User: The target is the ribonuclease P protein component from Candidatus Woesebacteria: MLPHRYSLAQEREFARVKKEGKTLQSESFGASFIYEGENIPSRFGFIVSNKISKLAVERNRIKRAMKEGVRGMLEKVDFGFLAVFFAKPTATKRTGEEITNEVKEVITKII

The starting binder is a nanobody, numbered sequentially along its chain: EVQLVESGGGLVQAGGSLRLSCVASGITVEDSRLAWYRQPPGNERDWVATIIREFTAYADSVKGRFTVSRDNAKNTLYLQMNSLEPEDTATYYCWDRNNNIWGQGTLVTVSS

This is the structural model for those sequences.
Amino acid sequence: MLPHRYSLAQEREFARVKKEGKTLQSESFGASFIYEGENIPSRFGFIVSNKISKLAVERNRIKRAMKEGVRGMLEKVDFGFLAVFFAKPTATKRTGEEITNEVKEVITKII
Amino acid sequence: EVQLVESGGGLVQAGGSLRLSCVASGITVEDSRLAWYRQPPGNERDWVATIIREFTAYADSVKGRFTVSRDNAKNTLYLQMNSLEPEDTATYYCWDRNNNIWGQGTLVTVSS
Repeated sequence: MLPHRYSLAQEREFARVKKEGKTLQSESFGASFIYEGENIPSRFGFIVSNKISKLAVERNRIKRAMKEGVRGMLEKVDFGFLAVFFAKPTATKRTGEEITNEVKEVITKII
Repeated sequence: EVQLVESGGGLVQAGGSLRLSCVASGITVEDSRLAWYRQPPGNERDWVATIIREFTAYADSVKGRFTVSRDNAKNTLYLQMNSLEPEDTATYYCWDRNNNIWGQGTLVTVSS
């Protein structure tokens, strides 16, 4: 479980990261990153809209898989980053493990 | 073995400039997460600037005055310091976050 202290909460922060961040594309999602410096804990947001799936259980599956990828990389990204992950429709065709591994690959490219 | 060696420190008048270098071996600066820290006399190390891939970030106290960069061919990290102030007096260190390796530091003294 990704601890709550690593969550983006404010709409303005989501908008800022999407507008100003460096965006990388993966099969299941896009991800935008801002780096703020070594002294600030990282925070992450995850967006899975109703257009991705009408089923809440499916949206939650995708979101949890992305969160697990970040949690698995926290040792390397616990400071300095603001990031937003936004799912693509293709995520419904991927397993949780595949989505989790995609997140780890994207984070590896950033650091 | 990863090694970082800083140089370029010295005595400079307030308002002056210096460029610090950090020559790396055992890593490639292009692919590394590298930062500058400084330790004022009698104080803890403070973060100054970081370069990661295409990202750079600066402490508020140095924004607009300091620039971090790298030369991949020389495997060297730089810190250009302009408009120096007495409060910038410190030993400056480069740090490789991935390996948690520090250089030995280079002393910068800014006189008024």

Reply: All structures and binding outcomes here are predictions from modeled complexes, not measurements.

User: Does R33->W in CDR1 make the nanobody bind better?

Reply: No, predicted binding stays about the same. R33 forms a salt bridge with target E38 and hydrogen bonds to the target backbone at K76 and F79. Tryptophan instead hydrogen-bonds to E38 and rests against target Y35, F81 and I111, while binder R97 loses its own E38 bridge. Added packing may offset the lost charge pairing. The starting design remains the baseline.

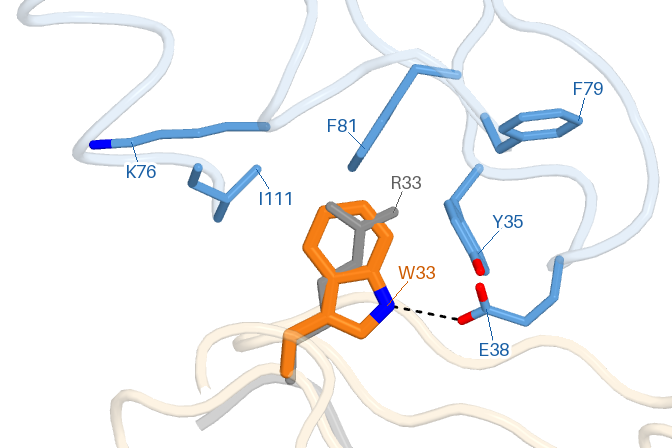
R33->W near target Y35, E38 and F81, with the old side chain gray, the new one orange and target residues blue. In every panel, a dashed line is a polar contact in that particular model; the description keeps to bonds found in a majority of the models.

User: Will the target be bound less tightly after R97->H in CDR3?

Reply: No, about equally tightly in the model, so R97 stays. Arginine forms salt bridges with target E38 and D78, which histidine only grazes. Binder R33, still available to pair with E38, may cushion the loss, as may a new hydrogen bond from binder T50 to E38.

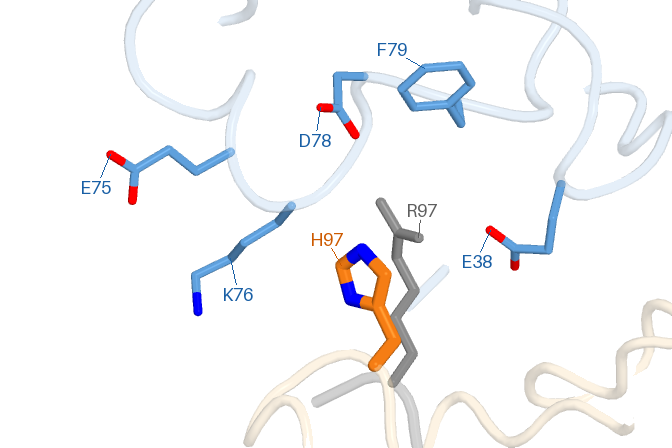
R97->H beside target E38, K76 and D78.

User: What happens with I52->V in CDR2?

Reply: Predicted binding is roughly unchanged. Valine is one carbon smaller but still reaches target Y35 and I111, and binder R53 gains hydrogen bonds to the target backbone at T108 and K109. The baseline keeps I52.

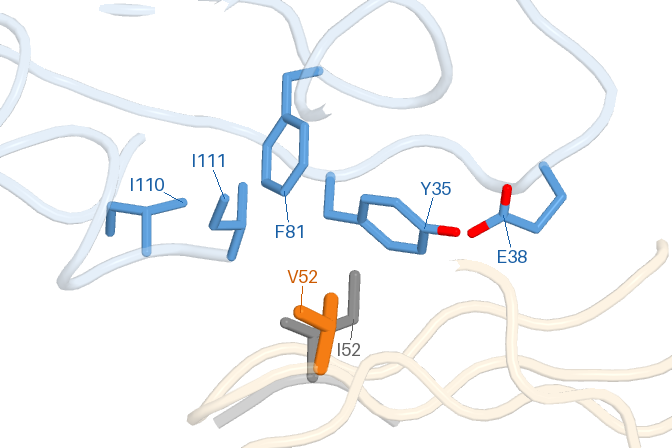
I52->V beside target Y35, F81 and I111.

User: After T56->I and A57->Y in CDR2, does the binder attach better?

Reply: No, it is predicted to attach far less well, and both mutations are dropped. T56 only brushes target Y35, while A57 sits against target Y35 and E36. Tyrosine may be too bulky there, but this design cannot be placed reliably, so contacts cannot settle the cause.

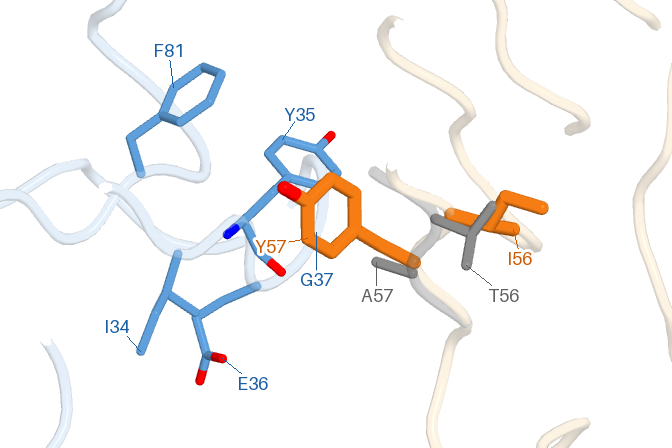
T56->I and A57->Y overlaid on the baseline pose, near target Y35 and E36.

User: What is the expected effect of R53->F in CDR2 with R97->H?

Reply: Decline. R53 touches the target's last residue, I111, and hydrogen-bonds to its backbone. Phenylalanine cannot make that side-chain bond and lies against target L24 and I110. H97 gives up the salt bridges for contact with target K76, and binder F55 loses target I110. Since R97->H alone is tolerated, R53->F or the combination is the likely cause. Neither is kept.

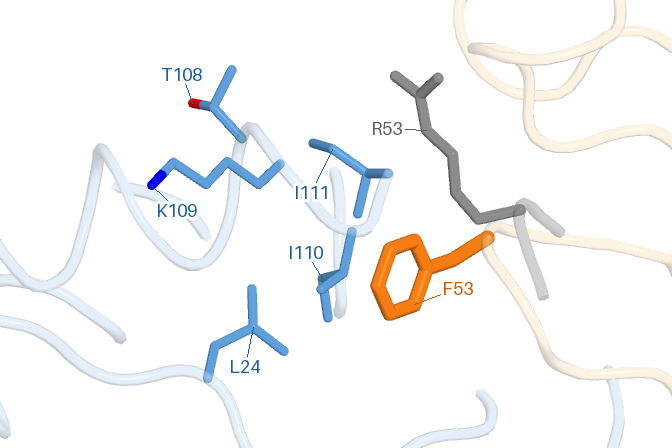
R53->F beside target L24, I110 and I111.

User: Is the design with R33->N and R97->Y better, worse or a tie?

Reply: Far worse, by prediction, so the baseline holds. Both arginines that pair with target E38 disappear, and no dependable binding arrangement emerges. Each has a tolerated single replacement, which suggests this acidic patch needs at least one positive partner.

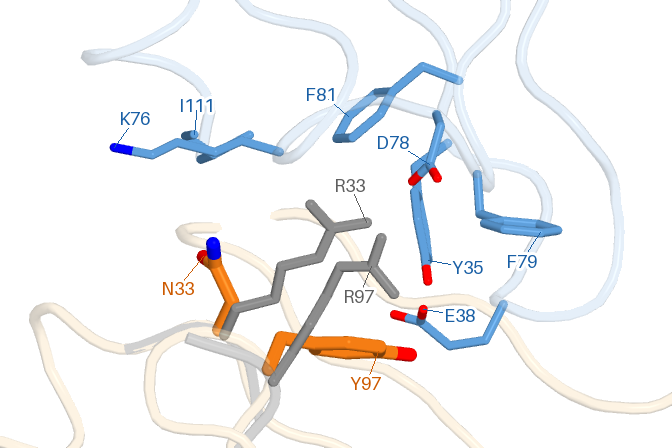
R33->N and R97->Y overlaid on the baseline pose, near target E38 and D78.

User: Do F55->Y and A57->G in CDR2 improve binding?

Reply: No, modeled binding is about the same, and neither is adopted. Tyrosine preserves phenylalanine's contacts with target K22, F33, Y35, F81 and I110, so either ring seems to fit. Glycine loses most of alanine's contact with target Y35 and E36, while binder T50 and W95 pick up contacts with target E38.

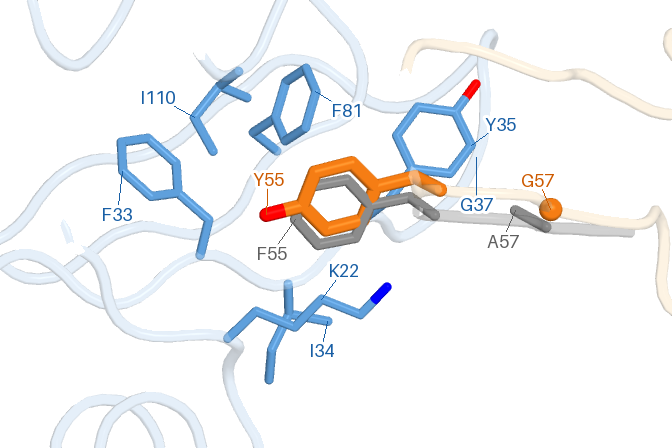
F55->Y and A57->G beside target K22, F33 and Y35.

User: Is the target held less tightly after R33->S and R53->K?

Reply: No, more tightly in the prediction, and this becomes the baseline. S33 gives up arginine's salt bridge and backbone bonds, but binder W95 and R97 now press against target E38. R97 also bonds to the backbone of target K76, losing its bridge to target D78. K53 retains the contacts with target I111 and adds a bond to the backbone of target K109. Serine may make room for its neighbors, though neither mutation can be credited separately.

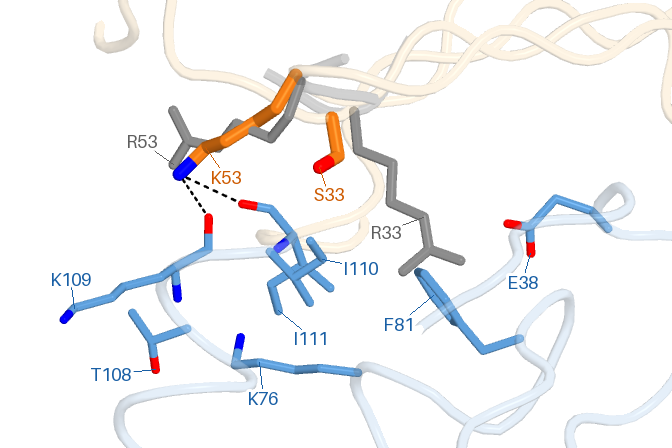
R33->S and R53->K beside target E38, K109 and I111.

User: What happens if we go with K53->R and R97->A?

Reply: Predicted binding gets much weaker, so both are discarded. The new contacts are uncertain, but alanine cannot reproduce R97's salt bridge to target E38 or its bonds to the target backbone at K76 and F79. Arginine at binder position 53 is tolerated earlier, so the likelier problem is losing R97 with R33 already gone.

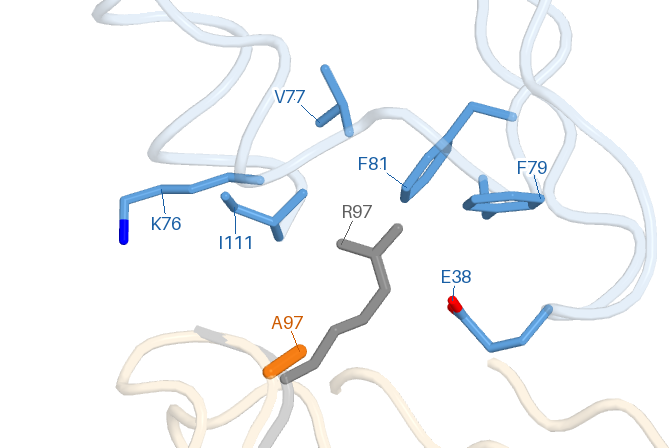
R97->A overlaid on the baseline pose, near target E38, K76 and F79.

User: Does the binder attach better with F55->P and R97->W?

Reply: No, it is expected to attach far less well, leaving the baseline unchanged. Proline removes the aromatic ring lying against target F33, Y35 and I110 and may distort CDR2. Tryptophan removes the charge facing target E38. Either could matter, and there is no trustworthy structure to distinguish them.

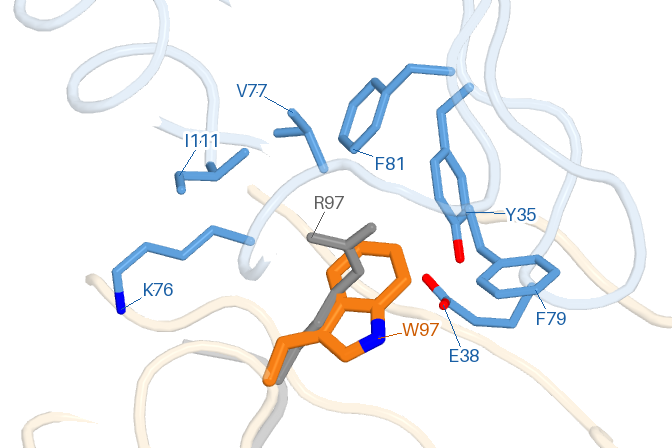
R97->W overlaid on the baseline pose, near target E38 and K76.

User: What is the predicted consequence of E54->M in CDR2?

Reply: Improvement. Glutamate forms a salt bridge with target K22. Methionine still touches K22, hydrogen-bonds to it through its own backbone, and also reaches target L24 and I110. Covering these hydrophobic side chains appears to be worth more than the charge pair. M54 joins the baseline.

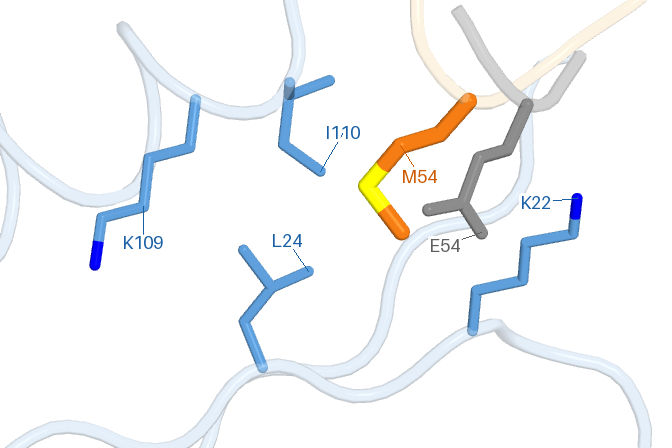
E54->M beside target K22, L24 and I110.

User: How would you tag F55->I: better, worse or tie?

Reply: Worse, by a large predicted margin, so F55 stays. Isoleucine keeps contact with target F33, F81 and I110 but loses K22, I34 and Y35. Binder framework residue W47 also slips from target E38 and N39 toward E36. Hydrophobicity alone seems insufficient here without a ring's breadth.

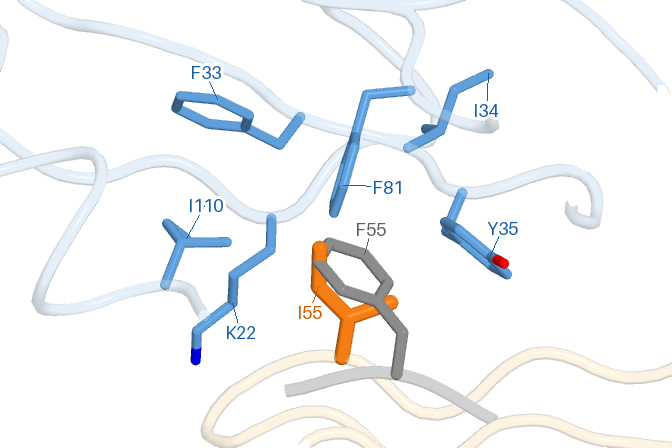
F55->I beside target K22, F33, Y35 and I110.

User: Do K53->Q and M54->E strengthen binding?

Reply: No, predicted binding is far worse, and neither is kept. In the baseline, K53 bonds to the target backbone at T108 and I111, and M54 covers target L24 and I110. The new design has no reliable placement. Restoring glutamate probably undoes the earlier gain, and neutral glutamine may suit the carbonyls at the target's helix end less than lysine does.

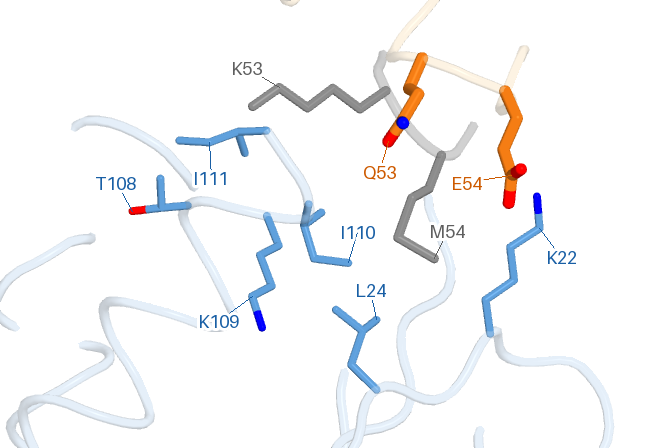
K53->Q and M54->E overlaid on the baseline pose, near target K22, L24 and I111.

User: Will binding be looser after S32->H in CDR1 with R97->K?

Reply: No, it is modeled as tighter, and both enter the baseline. K97 keeps the salt bridge to target E38, adds one to target D78 and leans on target K76, giving up arginine's backbone bonds. Elsewhere, binder I52 reaches target F81, and binder M54 gains a backbone-to-backbone hydrogen bond with target I110. Neither residue at binder position 32 contacts the target consistently, but an indirect effect is possible, so the gain belongs to the pair.

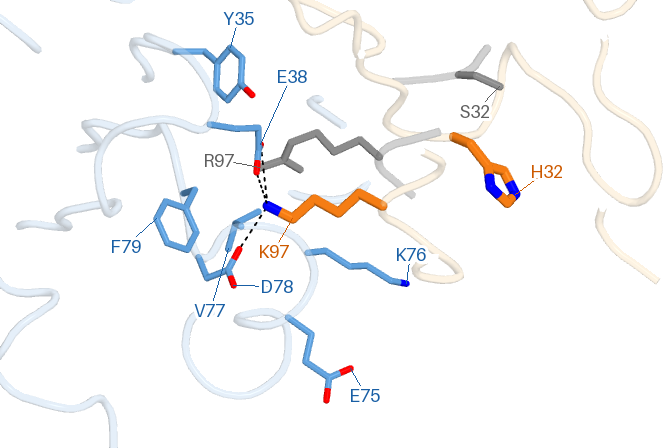
S32->H and R97->K, shown with target E38, K76 and D78.

User: What happens with I52->V and M54->D?

Reply: Computed binding weakens greatly, so the baseline stands. I52 lies against target Y35, F81 and I111, and M54 against target K22, L24 and I110, but their replacements cannot be positioned with confidence. Given valine's earlier tolerance, short, charged aspartate beside a hydrophobic patch is the stronger suspect.

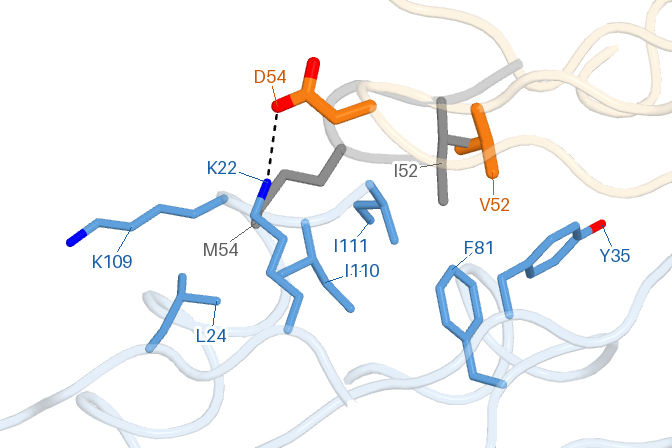
I52->V and M54->D overlaid on the baseline pose, near target L24, Y35 and I110.

User: After T50->Q in CDR2 with F55->I, does the binder attach better?

Reply: No, far less well in the prediction, and both are rejected. Q50 retains threonine's contact with target Y35 and adds a hydrogen bond to target E38. However, I55 again loses target I34 and Y35, and binder M54 loses its hydrogen bond to target K22. Glutamine apparently cannot make up for the missing ring.

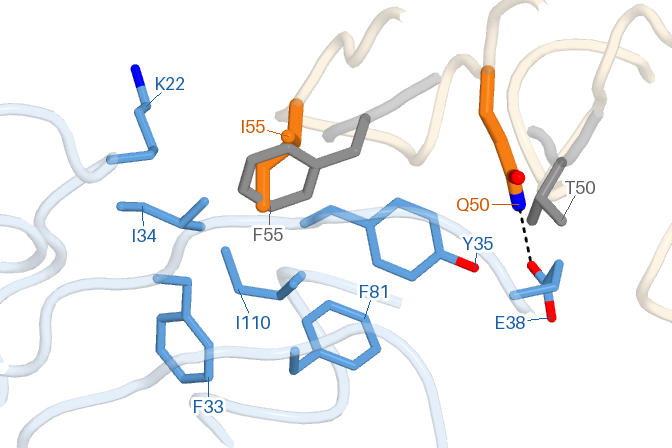
T50->Q and F55->I beside target F33, Y35 and E38.

User: Which design is best overall, and what does this target want?

Reply: The best carries S32->H, R33->S, R53->K, E54->M and R97->K. It is predicted to bind far better than the start, with a confidently modeled interface: EVQLVESGGGLVQAGGSLRLSCVASGITVEDHSLAWYRQPPGNERDWVATIIKMFTAYADSVKGRFTVSRDNAKNTLYLQMNSLEPEDTATYYCWDKNNNIWGQGTLVTVSS

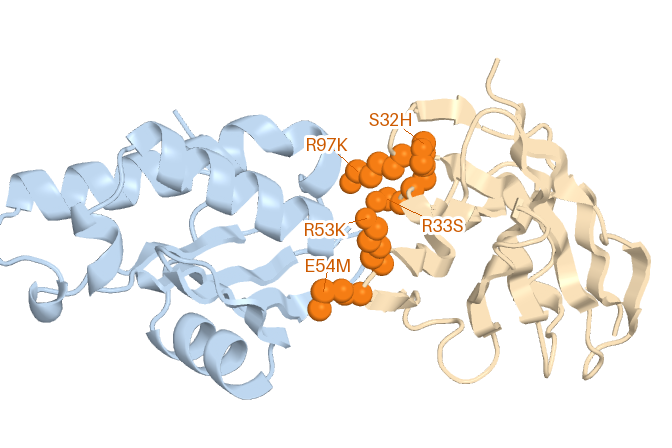
The final complex, with the target pale blue, the binder pale orange and side chains that differ from the start as orange spheres.

The predictions favor a largely hydrophobic CDR2 face: an aromatic ring at 55 across target F33, I34 and Y35, methionine at 54 over target L24 and I110, and a branched aliphatic residue at 52 against target Y35 and I111. Binder T50 and A57 flank target Y35, while binder W47 and W95 meet the target loop around E38.

They also favor positive charge at two binder sites: K53 at the target's C-terminal helix end, and K97 between target E38 and D78. These lysines are supported only alongside their partner mutations, R33->S and S32->H respectively.

The predictions argue against losing the aromatic ring at binder position 55, placing an acid at 54, or leaving both 33 and 97 uncharged. Neutral residues at 53 and bulk at 57 also look unfavorable, though that evidence comes only from paired mutations.